# Swaps in an antibody Fv designed against tubulin-specific chaperone A

The target is tubulin-specific chaperone A from Araneus ventricosus.

Target sequence: MTSETEITTLNRKRGNIKSQITKLANAVMDKAEHSIPKLQAQLDVVSKLQEKFELLKNDYYKITNQTEFAEVESSLDSVEDDLLN

Starting Fv, numbered sequentially along each chain: VH: EVQLVQSGAEVKKPGSSVKVSCKASGGSSFDYAYNWVRQAPGQGLEWMGGILKFIDVVNYAQKFQGRVTITADESTSTAYMELSSLRSEDTAVYFCARDQLLPFKYRYIWGQGTMVTVSS VL: QSVLTQPPSASGTPGLRVTISCSGSSSYIALFHLNWYQHLPGTAPKLLIHSNRPISSGVPDRFSGSKSGTSASLAISGLQSEDEADYYCAAGFALLAFDVFGGGTKLTVL

Structure prediction before any mutation:
């Protein structure tokens, strides 16, 4: 029950981030002649969404089973190794 | 070390559809965004669309709206691109590419390409 | 239509410096992640420059990027025969799941 309630909350947050990113992508792709200040403000919102996106991913991984956690942690470590090379 | 392995070459007739797969394999395959890019003979690279699979965000180039469908299966680390109503102009090499999402952790890797030939 | 414009060809002399330009709207050049790709015929494209900085892994230091206003440039110093390839600028943002490519420049080394 508690884990199912937490998953429902995280799915709602994921849906909100998806909706915001979709709207920003449409706005950015449809208007080549946006003013620089307006587009800058939109991209600043995207940068803040990046932080929320990473927190959401971590929260999902915390409430999945231990096998999925181990696989996710191994994947993250391997990505970091690739980047450092 | 992550590699992107694409499905093999295909020969298709006009009016049909093609679905190309792109599997992340080797080492860890944690992916953020996949892009599909094609190159027709004698032409440059052309972006078709992209997907950010964790939040299921998909965007398409206007030229391909209505004909392209991009999906991903997280459990198999595989992205798909399906192009319908094929024409001879769709003859091209189709590439998938993975882009890192984090500003300081970036690695942009490409699949080997999939030749799709559309002929009568 | 491509919103990023590159010259269709460029040439340079071994050992010297060559630049390849990419022009577009100020939104695409100034605000998005501007990348450069090398594409050798028969191979997959290779990322050289991400967000106007060279990728440290597998890319020689002689490749560099710059941008100003509505223009960006890829510079290759100490030009070598193996640098003969097609070069593409691209602008995008990974979180938005989109990317836009220039028309490409065929570089000949003579």
């Amino acid at each position: 029950m508690t884990s199912e309630t937490e998953i429902t909350t995280l799915n709602r947050k994921r849906g909100n981030i998806k909706s915001q990113i979709t709207k920003l992508a449409n706005a950015v792709m449809d208007k080549a002649e946006h003013s620089i200040p307006k587009l800058q403000a939109q991209l600043d919102v995207v940068s803040k969404l990046q932080e929320k996106f990473e927190l959401l991913k971590n929260d999902y991984y915390k409430i999945t089973n231990q096998t999925e956690f181990a696989e996710v942690e191994s994947s993250l470590d391997s990505v970091e190794d690739d980047l450092l090379n | 070390e992550v590699q992107l392995v694409q499905s093999g070459a295909e020969v298709k007739k006009p009016g049909s559809s093609v679905k190309v797969s792109c599997k992340a394999s080797g080492g860890s395959s944690f992916d953020y965004a996949y892009n599909w890019v094609r190159q027709a003979p004698g032409q440059g690279l052309e972006w078709m669309g992209g997907i950010l699979k964790f939040i299921d965000v998909v965007n398409y180039a206007q030229k391909f709206q209505g004909r392209v469908t991009i999906t991903a299966d997280e459990s198999t680390s595989t992205a798909y691109m399906e192009l319908s109503s094929l024409r001879s102009e769709d003859t091209a090499v189709y590439f998938c590419a993975r882009d890192q999402l984090l500003p300081f952790k970036y690695r942009y890797i490409w699949g080997q390409g999939t030749m799709v030939t559309v002929s009568s | 239509q491509s919103v990023l414009t590159q010259p269709p060809s460029a040439s340079g002399t071994p050992g010297l410096r060559v630049t390849i330009s990419c022009s577009g709207s100020s939104s695409y050049i100034a605000l998005f992640h501007l990348n450069w790709y090398q594409h050798l015929p028969g191979t997959a494209p290779k990322l050289l420059i991400h967000s106007n900085r060279p990728i440290s892994s597998g890319v020689p230091d002689r490749f560099s990027g710059s941008k100003s206003g509505t223009s960006a440039s890829l510079a290759i110093s100490g030009l070598q025969s193996e640098d003969e390839a097609d070069y593409y600028c691209a602008a995008g943002f990974a979180l938005l799941a989109f990317d836009v490519f220039g028309g490409g420049t065929k570089l000949t080394v003579l």

All structures and effects here are computed, so each verdict comes from a prediction and none from a measurement.

1. VH F30W with VH I55F is predicted to strengthen binding over the starting design. VH Ile55 touches target Ile21 and Phe53, while the larger phenylalanine also reaches Arg14, Ile17 and Lys18. VH Trp30 finds target Leu76, where its predecessor has no stable partner, and the Fv shifts. Burying more surface may explain the gain, though neither swap is tested alone. This variant becomes the reference, the design that new swaps are made on and compared with.

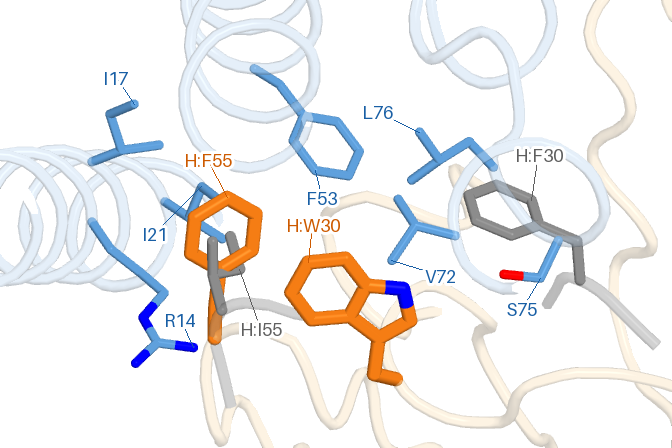
VH I55F and F30W near target Arg14, Ile21, Phe53 and Leu76, with old side chains gray, new ones orange and target residues blue. Throughout, dashed lines are the polar contacts of just the one model drawn; only those that persist from model to model count as bonds in the text.

2. VL L31I with VL S56P is predicted to be tolerated, with no clear change. Isoleucine meets the same target residues as leucine, Leu39, Gln40 and Leu43, as suits an equally sized hydrophobic side chain. VL position 56 makes no lasting contact either way. The reference stays.

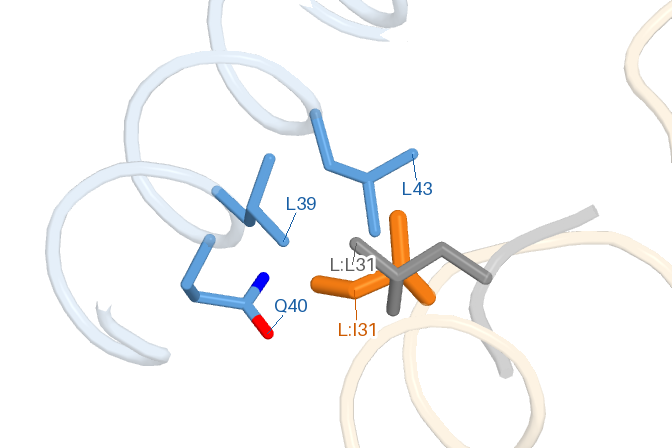
VL L31I beside target Leu39, Gln40 and Leu43.

3. Combining VH W30I with VL Y28I, L31I and H33S is expected to hurt. The rings of VH Trp30 and VL Tyr28 rest on target Leu76 and His34, respectively, and the smaller isoleucines reach neither. VL Ile31 keeps only target Leu43, while VL position 33 remains out of contact. Since VL L31I is tolerated in variant 2, the lost rings are plausible causes. These swaps are dropped.

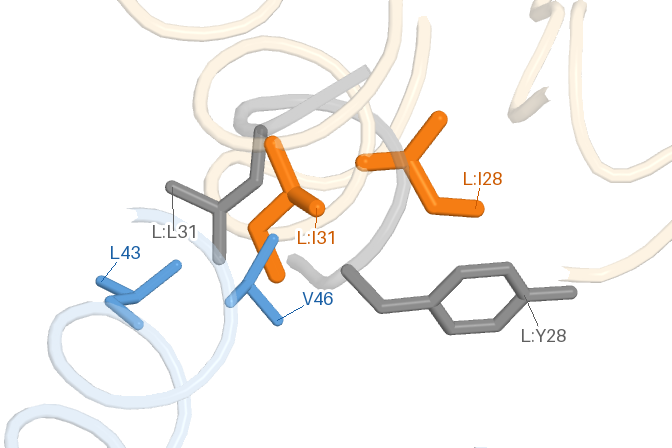
VL L31I and Y28I with target Leu43 and Val46, the old binder superimposed on the new pose.

4. With VH L52F and VL L31I, predicted affinity is about the same. Neither side chain at VH position 52 engages the target consistently. VL Ile31 loses target Gln40 but holds Leu39 and Leu43, which suggests that the hydrophobic contacts matter more. The reference is unchanged.

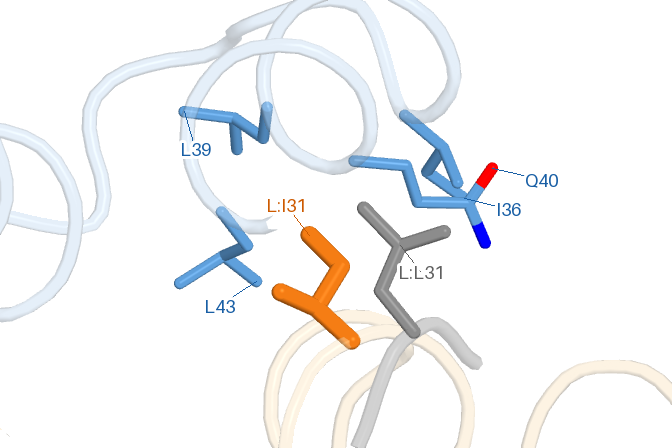
VL L31I among target Ile36, Leu39, Gln40 and Leu43.

5. The single swap VH L101S is predicted to be advantageous. This CDR-H3 leucine touches target Phe53 in the starting design but has no stable partner in the reference, and serine has none either. The Fv moves, yet the contacts do not explain the gain. The variant becomes the reference.

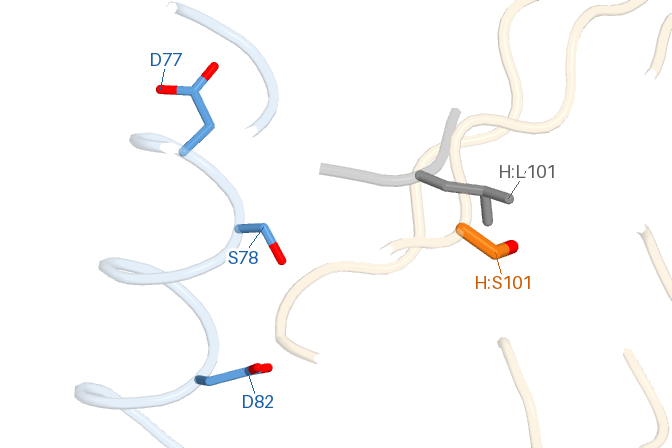
VH L101S with target Asp77, Ser78 and Asp82.

6. VL S26K plus VL L95P is predicted to weaken binding. VL Ser26 only grazes target Ile36, whereas lysine lies against Ile36 and Leu39. In CDR-L3, however, proline keeps target Ile21 and Phe53 but gives up Leu49, and VL Phe93 loses target Leu43. The short, rigid proline may cost more than lysine adds. Neither swap is kept.

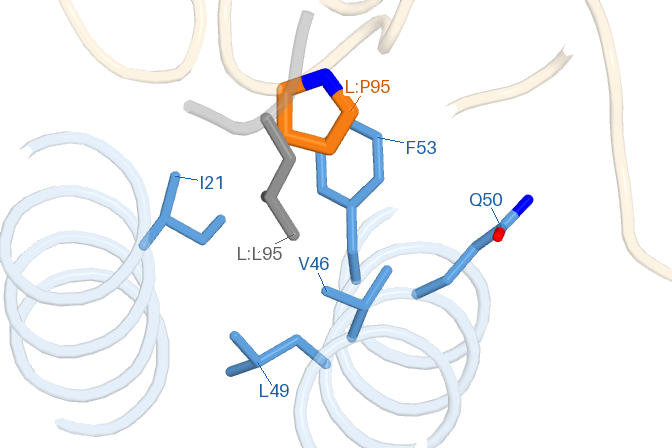
VL L95P near target Ile21, Leu49 and Phe53.

7. For VH S28G, F55N and N59L together, predicted affinity is much lower. No reliable complex emerges, so only the old contacts can be read. VH Phe55 covers target Arg14, Ile17, Lys18, Ile21 and Phe53, VH Asn59 touches target Met29, and VH Ser28 is peripheral. Putting a small polar amide on the patch that the ring covers is the likeliest problem. The reference stands.

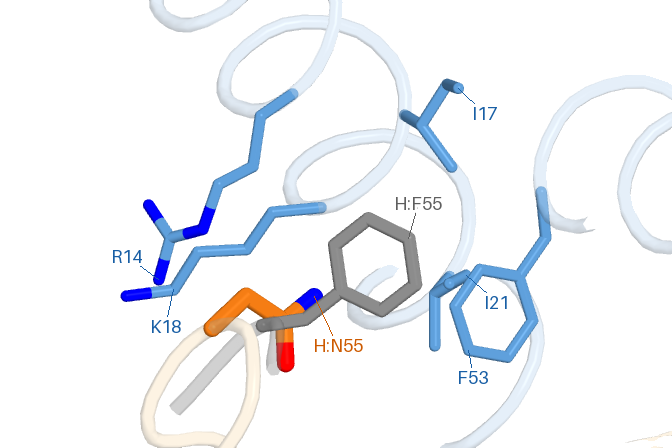
VH F55N with target Arg14, Ile17, Lys18, Ile21 and Phe53, the variant placed on the earlier design's pose.

8. Pairing VH G26N with VL L31E is expected to hurt. VH position 26 stays off the target. Glutamate retains the leucine's contacts with target Gln40 and Leu43 but loses Leu39. A carboxylate is costly to remove from water and probably suits these target leucines poorly. The pair is set aside.

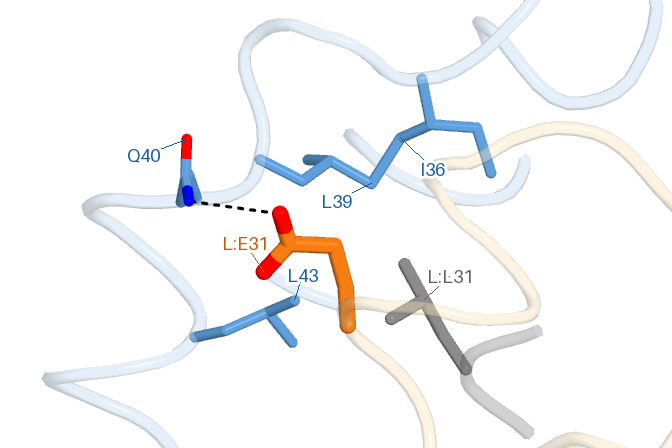
VL L31E beside target Ile36, Leu39, Gln40 and Leu43.

9. VH D56I with VL L31T is predicted to be severely damaging. The Fv can no longer be placed with confidence. In the reference, VH Asp56 brushes target Lys18, and VL Leu31 sits on target Leu39, Gln40 and Leu43. Isoleucine may remove a useful charge attraction while threonine offers less hydrophobic surface, but the effects cannot be separated. Both are discarded.

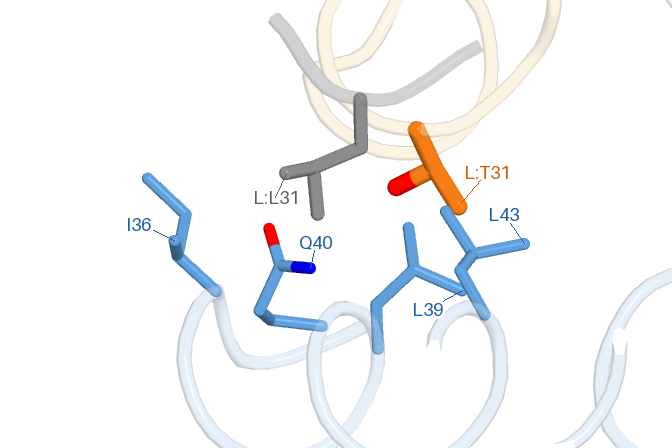
VL L31T with target Leu39, Gln40 and Leu43, the variant placed on the earlier design's pose.

10. Together, VH F54L and VL L31I are predicted to weaken binding greatly. VH Phe54 spreads across target Arg14, Phe53, Leu56, Lys57 and Tyr60. Leucine preserves the backbone hydrogen bond to Arg14 but packs against Phe53 alone, and contacts elsewhere fall away as the Fv shifts. VL Ile31 still covers its patch and is tolerated in variants 2 and 4, which points to the missing ring. The reference is retained.

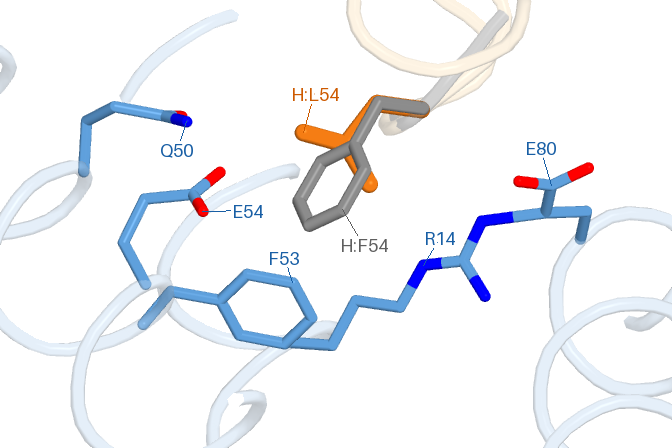
VH F54L near target Arg14, Gln50 and Phe53, the old binder superimposed on the new pose.

11. VH L52Y and F55I, joined by VL F32M and L95F, are expected to hurt badly. The modelled complex is too uncertain to show new contacts. The swaps remove the broadly engaged VH Phe55, replace the VL Phe32 ring on target Val28, and enlarge both VH Leu52 and VL Leu95 near target Phe53. Lost packing and crowding are both possible. None is carried forward.

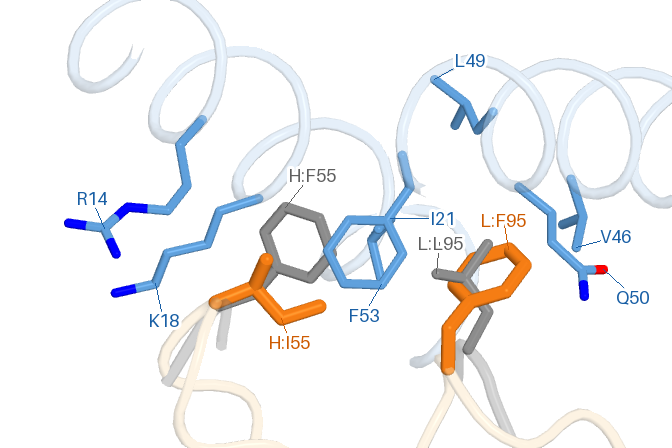
VH F55I and VL L95F with target Arg14, Lys18, Ile21, Leu49 and Phe53.

12. With VH G26A and F54V, predicted affinity is far lower. VH position 26 again has no target partner. Like leucine in variant 10, valine keeps the backbone hydrogen bond to target Arg14 and contact with Phe53, but loses Leu56, Lys57 and Tyr60. Hydrophobicity alone seems insufficient without the reach of a ring. The reference keeps VH Phe54.

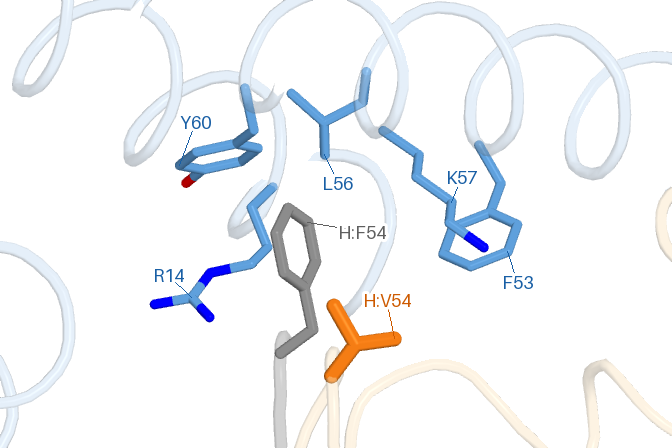
VH F54V amid target Arg14, Phe53, Leu56, Lys57 and Tyr60.

13. VH K53P with VL F93H is expected to help. Histidine keeps the phenylalanine's contact with target Val46 but loses Leu43, while VL Leu31 picks up target Gln42. VH position 53 makes no regular contact before or after. Proline might steady CDR-H2, but the contacts offer no clear explanation. Both swaps enter the reference.

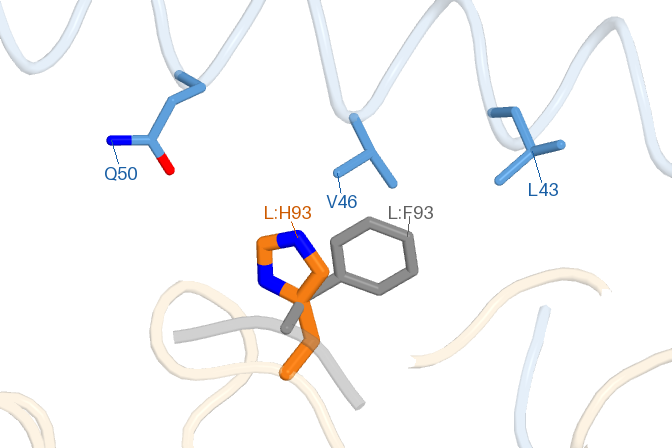
VL F93H beside target Leu43, Val46 and Gln50.

14. VH L52F with VL L31I and A94F is predicted to strengthen binding. VL Ala94 has no stable partner, whereas phenylalanine reaches target Gln50 and Phe53. VH Phe52 keeps target Phe53, and VL Ile31 holds target Gln42 while trading Val28 and Leu43 for Leu39. In the shifted pose, VL His93 hydrogen-bonds to target Gln50 and VH Trp30 meets target Tyr60. The first two swaps are neutral in variant 4, so VL A94F is the likely contributor, although the background differs. This is the new reference.

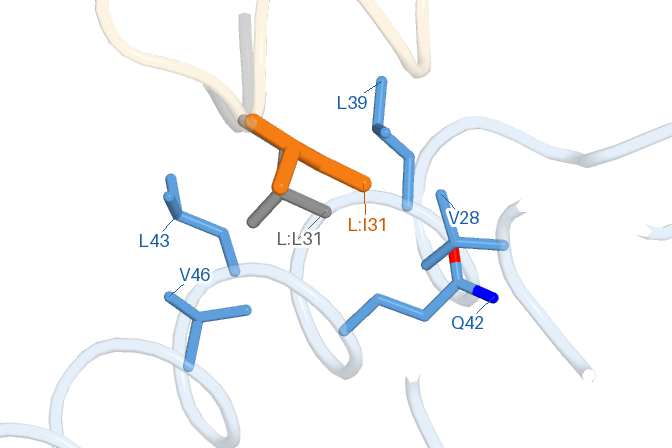
VL L31I with target Val28, Leu39, Gln42 and Leu43, the old binder superimposed on the new pose.

15. The pair VH A33T and VL Y28I is predicted to be damaging. VH position 33 remains out of contact, and VL Ile28 loses the tyrosine's faint touch on target Val28 and Met29. The cost may be indirect: as the Fv moves, VH Phe54 leaves target Lys57, and VL His93 and Phe94 both lose target Gln50. The reference stays as it is.

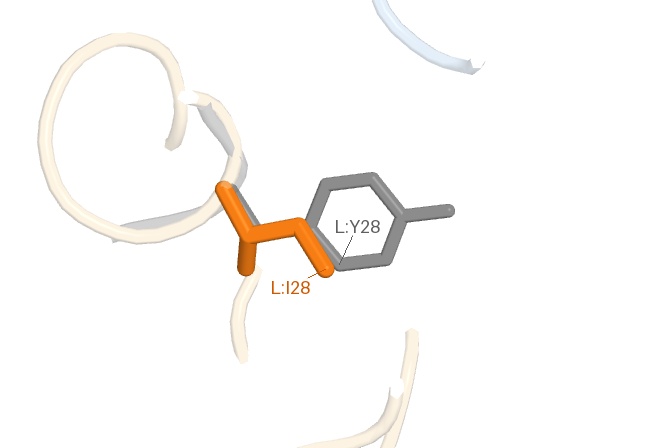
VL Y28I, the old binder superimposed on the new pose, with no target residue near enough to draw.

16. With VH W30R and V57I plus VL A30I and L96F, predicted affinity is higher. VL Phe96 keeps target Leu24 and Ala25 and adds Ile21 and Val46, while VH Ile57 extends from target Ile21 to Lys18. VL Ile30 touches target Leu39, as alanine does. New hydrogen bonds join the VH Phe55 backbone to target Lys18 and VL Ser27 to the backbone of target Val28. VH Arg30 gives up target Tyr60 and sits near the similarly charged Arg14, a possible penalty that fuller packing may outweigh. All four swaps are kept.

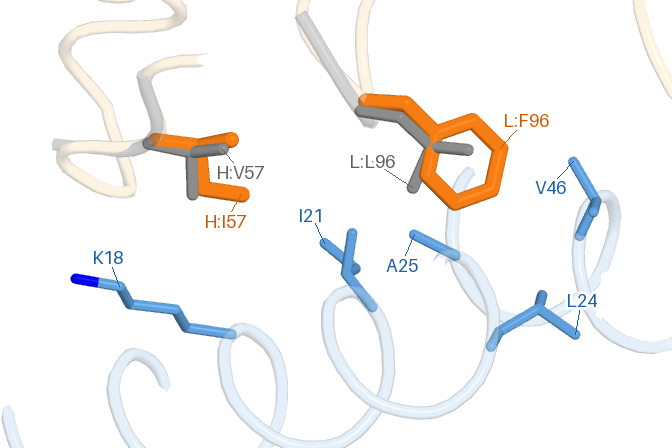
VL L96F and VH V57I with target Lys18, Ile21, Leu24, Ala25 and Val46, the old binder superimposed on the new pose.

Variant 16 is the best design overall, with predicted binding far stronger than at the start: VH: EVQLVQSGAEVKKPGSSVKVSCKASGGSSRDYAYNWVRQAPGQGLEWMGGIFPFFDIVNYAQKFQGRVTITADESTSTAYMELSSLRSEDTAVYFCARDQSLPFKYRYIWGQGTMVTVSS VL: QSVLTQPPSASGTPGLRVTISCSGSSSYIIIFHLNWYQHLPGTAPKLLIHSNRPISSGVPDRFSGSKSGTSASLAISGLQSEDEADYYCAAGHFLFAFDVFGGGTKLTVL

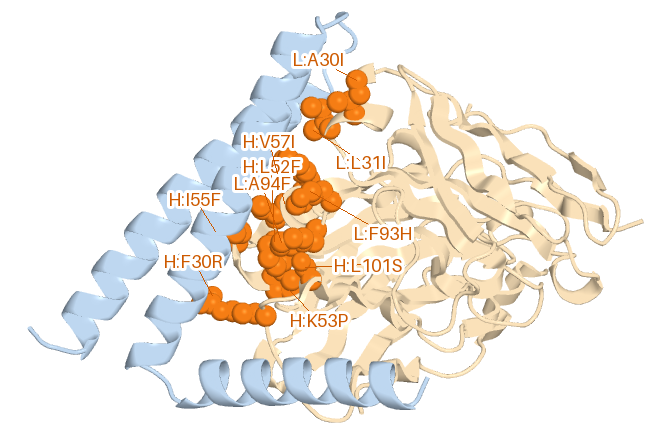
The final complex, with the target pale blue, the binder pale orange and side chains that differ from the start as orange spheres.

The predictions favor broad hydrophobic coverage of the target's helices, centered on Ile21 and Phe53. VH Phe54 and Phe55 appear to be the anchors, since every variant that replaces either ring fares far worse, though always alongside other swaps. VH Phe52 and Ile57 and VL Phe94, Leu95 and Phe96 fill out this surface. At VL position 31, leucine or isoleucine suits the patch around target Leu39 and Leu43. Polar side chains fit near target Gln50, which hydrogen-bonds to VH Ser101 and VL His93 in the final model.

The predictions disfavor smaller side chains at VH positions 54 and 55. More tentatively, they argue against a charged or polar residue at VL position 31, proline at VL position 95, and isoleucine in place of VL Tyr28 or VH Asp56.